The target is the catalytic subunit of molybdopterin synthase from Pseudomonadota.

Target sequence: MDKIIIQPQDFDLTTEVNLTKGDDSDIGAVVSFVGTVRDLDNESITKMTLEHYPQMTEKALVSIANQAHQRWQLGNITIIHRIGDLSVNDQIVLVITTSKHRKSAFESCEFIMDYLKTQAPFWKKEHTEDSSKWVESKTTDEDQSNSWD

Starting nanobody, numbered sequentially along the chain: QVQLVESGGGLVQPGGSLRLSCAASGFTSNNFIEGWFRQDPGKEREFVAALLVTFDVTAYADSVKGRFTISRDNAKNTLYLQMNNPKPEDTAVYYCARDDLRNRTGGPEDMNYWGQGTQVTVSS

Structure prediction before any mutation:
Amino acid sequence: MDKIIIQPQDFDLTTEVNLTKGDDSDIGAVVSFVGTVRDLDNESITKMTLEHYPQMTEKALVSIANQAHQRWQLGNITIIHRIGDLSVNDQIVLVITTSKHRKSAFESCEFIMDYLKTQAPFWKKEHTEDSSKWVESKTTDEDQSNSWD
Amino acid sequence: QVQLVESGGGLVQPGGSLRLSCAASGFTSNNFIEGWFRQDPGKEREFVAALLVTFDVTAYADSVKGRFTISRDNAKNTLYLQMNNPKPEDTAVYYCARDDLRNRTGGPEDMNYWGQGTQVTVSS
């Protein structure tokens, strides 16, 4: 069963990998991606605040996972996305895909991340010592998600 | 220039139906939320329904679930609200709104763009 959660709490990668794979002996590949808060090249980030549309964002993540199931033969998928205040080096997002063979697991994980980064309605505010600003999505991320069309 | 234009408002009997339309023009984004809000005079606007176009994901206020349906004709850039079984408490000015997720200027509580509104009156 897929697990798709938006939560303020951190997650443990090993625990979630084990739960997502479970005892399914037909699964031969597990791929995970962990996104973390990184420092800016030109200034130090002190905090990142993430917000979402509560009714819309979870449904969007479920829809992304369902599209992945339509495109590949996959086992369970886990998506955990954090919200609220995060510090540099904190985990933000976890995507775990499972499949019989490695290619589907890799491709679906990348697919989910590309769509999540550009099309799920999250807002990201970065804080530095002097300012805070809402961050727009990047053109590169949009180009990658469009390539799946 | 970007524009949202509502139409289809008017008088409807309880238990009848009415369909609102919102024609969008001038927008270049392909990932956005569009929705319907309504307002009585002297009150705050309240959420009615919204659609995230990329995934065709919908959300509804509890007060309209099962009676109203939001949909979109993407080829015509037109958002619809089908109002079935309206009640007198659904009387309001209905506004079309759009949040262009690429070019946000505020936080998640602000819709970027609003139409002029169309009056819906449900006779009592």

Every structure here is computed, and every effect reflects how a model rates the predicted interface, with nothing measured.

What does I33G do in the binder's CDR1?

Prediction: The mutant ranks lower than the starting sequence. I33 rests against the target's Y53 and P121, and with glycine the model cannot place the binder reliably. Removing the side chain probably takes away nonpolar support for both rings.

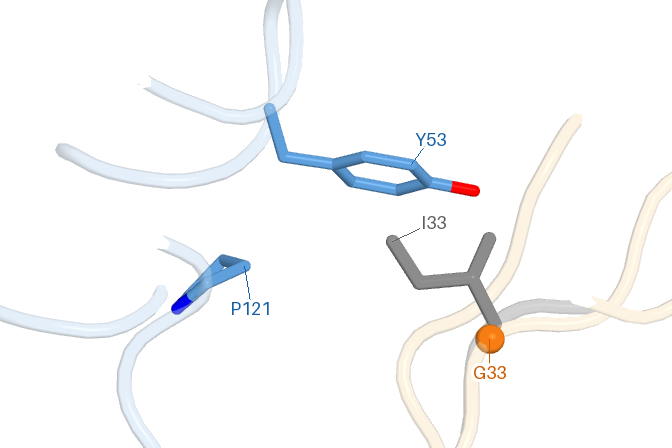
I33G beside target Y53 and P121, with the old side chain gray, the new one orange and target residues blue. Here and below, any dashes link polar atoms that lie close in one sampled model; the description keeps to bonds found in a majority of the models.

How does M111I, in CDR3, compare?

Prediction: The modelled interaction gets weaker, and the pose becomes uncertain. M111 only grazes the target's Y53, so its contacts do little to explain this. A branched side chain may support the loop less well than flexible methionine.

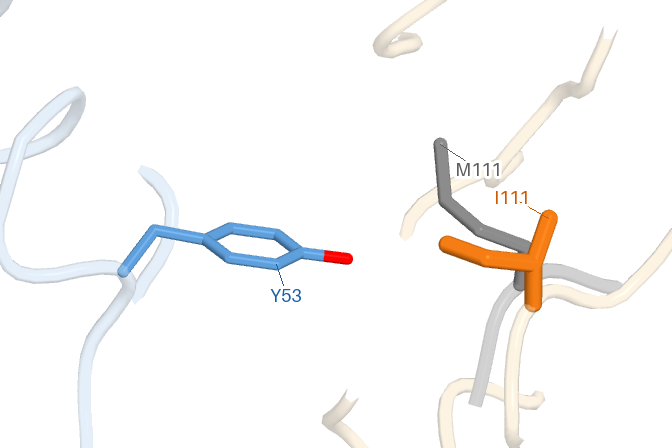
M111I near target Y53, with the mutant laid onto the earlier design's pose.

What if I33Y in CDR1 is paired with G107L in CDR3?

Prediction: Predicted binding is greatly reduced, and no dependable pose emerges. Tyrosine is bulkier than the isoleucine lying against target Y53 and P121, while leucine adds a side chain where glycine skims target W123 and W134. Either could crowd the interface, but their effects cannot be separated.

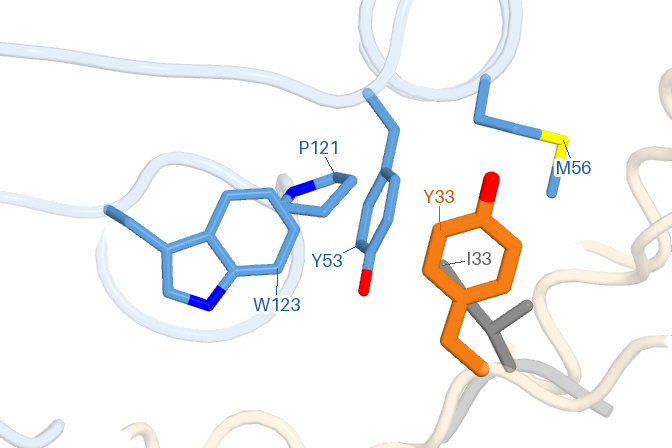
I33Y with target Y53, M56, P121 and W123.

What follows from reversing a charge in CDR3 with D99K?

Prediction: Predicted affinity is higher, and this mutant becomes the parent sequence. D99 hydrogen-bonds to target Y53, whereas K99 lies against target W123, where a long, positively tipped side chain may suit the aromatic ring.

The change spreads, so the gain may not be purely local. Binder I33 reaches target M56, binder A50 meets target Y53, and binder Y60 forms a backbone hydrogen bond to target Q55. Meanwhile, the binder's N31 and L101 lose their packing with target Q119 and P121, respectively.

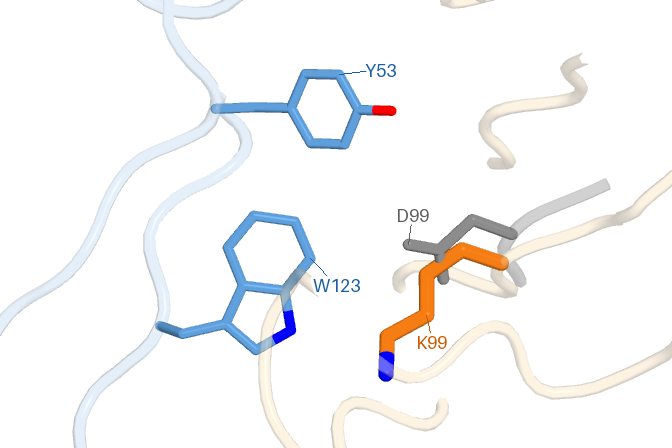
D99K with target Y53 and W123.

With K99 in place, what is the effect of N31D in CDR1?

Prediction: This mutant is less likely to bind, by the model. N31 hydrogen-bonds to the backbone of target T118, but D31 merely brushes target Q119. Asparagine can donate a hydrogen bond and charged aspartate cannot, which may account for the loss. Binder A50 also parts from target Y53.

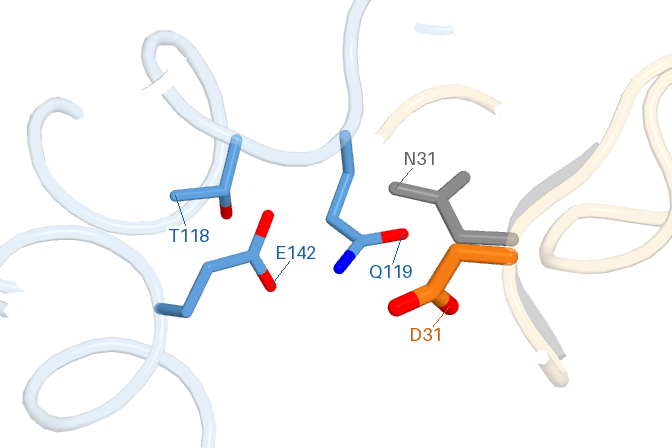
N31D with target T118, Q119 and E142.

How does L52E fare in CDR2?

Prediction: It ranks far lower than the parent sequence, and the model settles on no convincing arrangement. L52 sits against the target's M56 and P121. Burying a carboxylate beside these nonpolar residues would cost it its water with little in return.

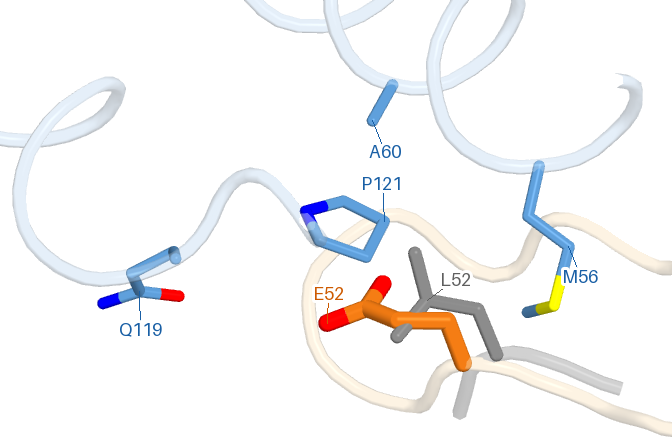
L52E with target M56, A60, Q119 and P121.

And F55S, further along CDR2?

Prediction: Predicted binding is reduced. The phenylalanine covers A60, S63, I64 and Q119 on the target's helices, while serine makes only glancing contact with S63. It is probably too small and polar to cover this patch. Binder R104 also loses its hydrogen bond to the backbone of target A120.

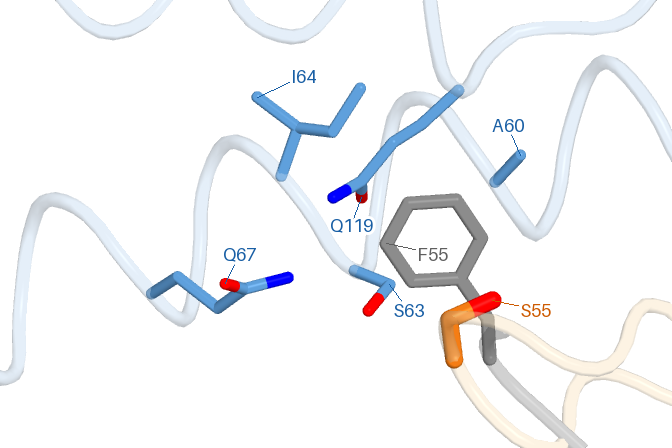
F55S with target A60, S63, I64, Q67 and Q119.

What happens when CDR3 exchanges one isomer for another in L101I?

Prediction: The modelled interaction gets weaker. L101 contacts target W123, and isoleucine keeps that contact while adding target Q119 and P121. Binder N31 also regains Q119.

However, the binder loses the A50 contact with target Y53, the Y60 backbone hydrogen bond to target Q55, and the R104 hydrogen bond to the backbone of target T118. Branching closer to the main chain may shift the binder, gaining local packing at a cost elsewhere.

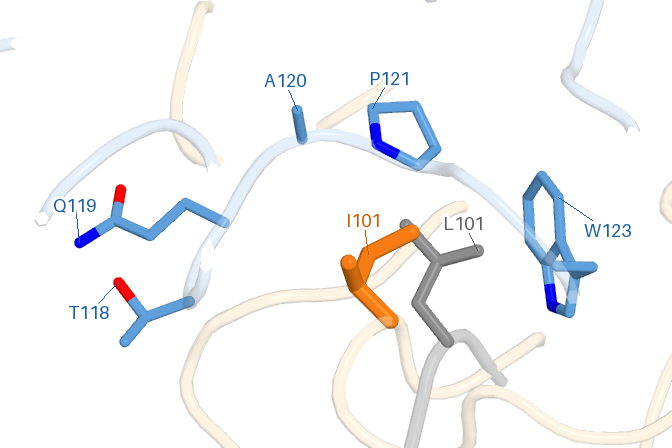
L101I with target T118, Q119, A120, P121 and W123.

What do A50G and L51M do together in CDR2?

Prediction: Predicted affinity is lower. A50 contacts target Y53, whereas glycine only skims target M56. Binder position 51 stays at the fringe of M56 with either side chain, and binder P108 gains a backbone hydrogen bond to Y53. Losing alanine's methyl group may matter, but neither substitution is tested alone.

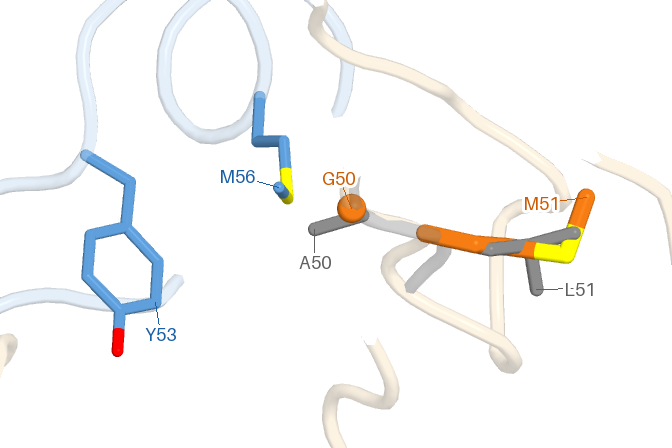
A50G and L51M with target Y53 and M56.

Back at binder position 52, what does L52Y bring?

Prediction: The mutant is much less likely to bind, by the model. Tyrosine keeps leucine's contacts with target M56 and P121, reaches target A60 and Q119, and hydrogen-bonds to the Q119 backbone. These additions do not explain the drop. Since glutamate also ranks far lower, the site may prefer a moderately sized, wholly nonpolar side chain.

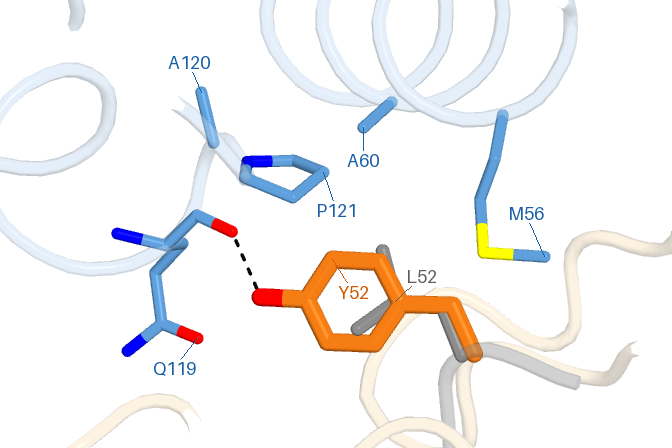
L52Y with target M56, A60, Q119, A120 and P121.

How does CDR1 respond to N31P combined with I33L?

Prediction: This pair ranks lower than the parent sequence. Leucine preserves the contacts of I33 with target Y53 and M56. Proline leans on target Q119 but cannot supply the hydrogen bond that N31 makes to the target's T118 backbone. That loss echoes N31D, although leucine's different shape could also contribute.

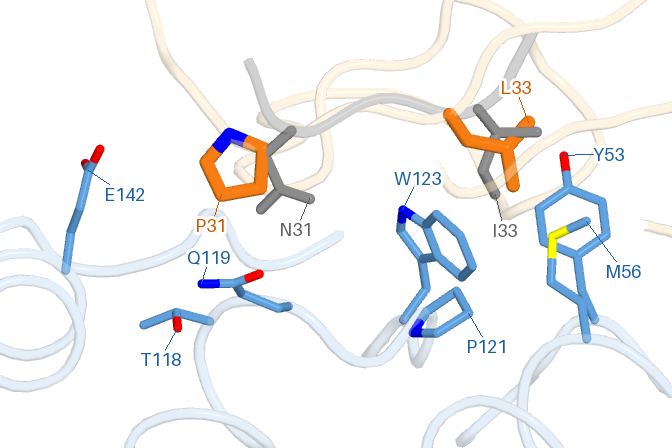
N31P and I33L with target Y53, M56, T118, Q119, P121, W123 and E142.

What comes of F55V together with A59L in CDR2?

Prediction: The modelled interaction gets much stronger, and both substitutions join K99 in the new parent sequence. Valine retains target A60 and Q119 but gives up S63 and I64. At binder position 59, leucine keeps alanine's contact with target Q55 and extends to M56.

Binder L101 recovers target P121, and binder G107 gains a backbone hydrogen bond to target W123. The binder gives up its links from A50 to target Y53, from Y60 to target Q55, and from R104 to the target's A120 backbone. A better nonpolar fit along the helix may reseat the binder, but the gain belongs to the pair.

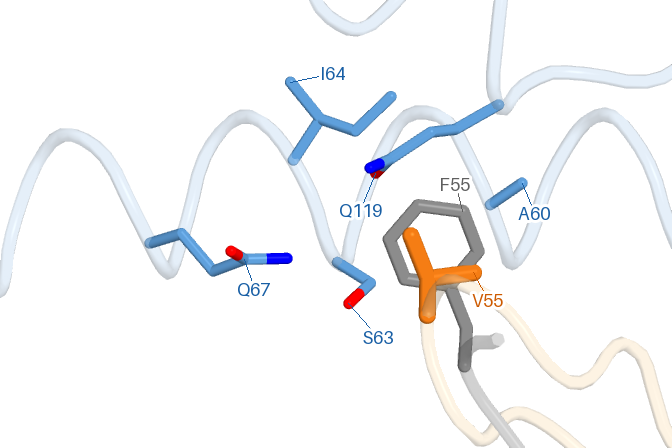
F55V with target A60, S63, I64, Q67 and Q119.

On this parent sequence, what does G107M do in CDR3?

Prediction: Predicted binding is reduced. The glycine's backbone hydrogen bond to target W123 disappears, and methionine makes only faint contact with target W134. Binder T105 also leaves target E136. The loop probably needs glycine's small size or flexibility to approach this closely.

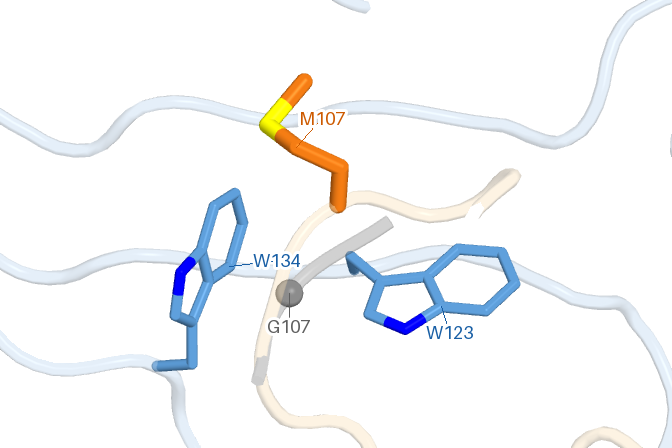
G107M with target W123 and W134.

What about T105Q with G107D in the same loop?

Prediction: Predicted affinity is lower. The T105 contact with target E136 and the G107 hydrogen bond to target W123 are gone, and neither replacement holds a consistent contact. Binder I33 also loses target P121, and binder L59 loses target M56. This fits a preference for glycine at 107, though T105Q may share the responsibility.

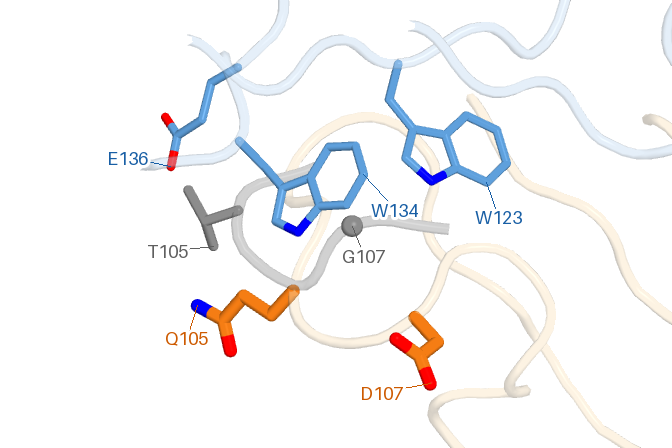
T105Q and G107D with target W123, W134 and E136.

How does V55L in CDR2 change things?

Prediction: The mutant ranks higher and becomes the parent sequence. Leucine keeps valine's contacts with target A60 and Q119 and also reaches I64, suggesting that its extra length fills the helical patch better. Binder R104 regains its hydrogen bond to the target's A120 backbone, although binder L52 loses target P121.

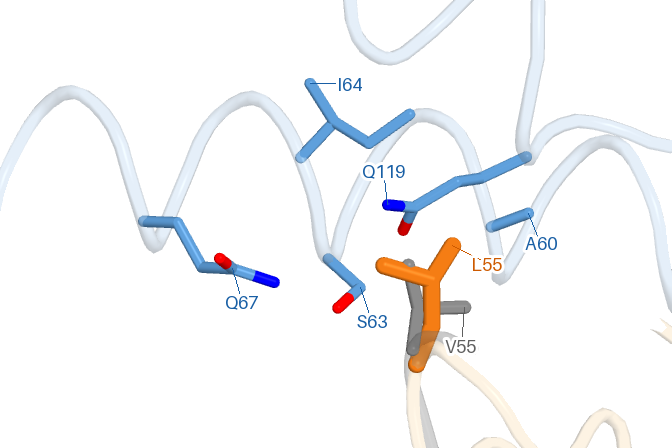
V55L with target A60, S63, I64, Q67 and Q119.

The best design overall carries F55L, A59L and D99K relative to the start. It ranks far higher than the starting nanobody, and its interface is predicted with confidence.

Final sequence: QVQLVESGGGLVQPGGSLRLSCAASGFTSNNFIEGWFRQDPGKEREFVAALLVTLDVTLYADSVKGRFTISRDNAKNTLYLQMNNPKPEDTAVYYCARKDLRNRTGGPEDMNYWGQGTQVTVSS

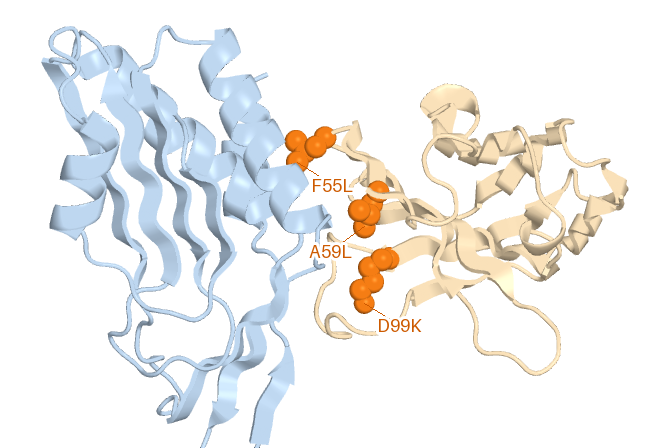
The final complex, with the target pale blue, the binder pale orange and side chains that differ from the start as orange spheres.

So what does this target want from a binder? Along its helical face, the predictions favor medium-sized nonpolar side chains. Binder I33 covers target Y53, M56 and P121, binder L52 meets M56, and binder L55 spans target A60, I64 and Q119. Binder L59 adds contact with target Q55 and M56, though it is never tested alone. Binder V57 and T58, never varied, engage target K59.

Around target W123, the predictions favor lysine over aspartate at binder position 99, leucine over isoleucine at 101, and glycine at 107, with binder P108 lying against both W123 and W134. The target's backbone offers polar anchors too: binder N31 hydrogen-bonds to T118, and binder R104, also never varied, to T118, A120 and F122.

By the model, the changes to avoid are glutamate or tyrosine at binder position 52, glycine at 33, serine at 55, isoleucine at 111, loss of the hydrogen-bond donor at 31, and added bulk at 107. Extra contacts alone are a poor guide, since both L52Y and L101I touch more of the target locally and still rank lower.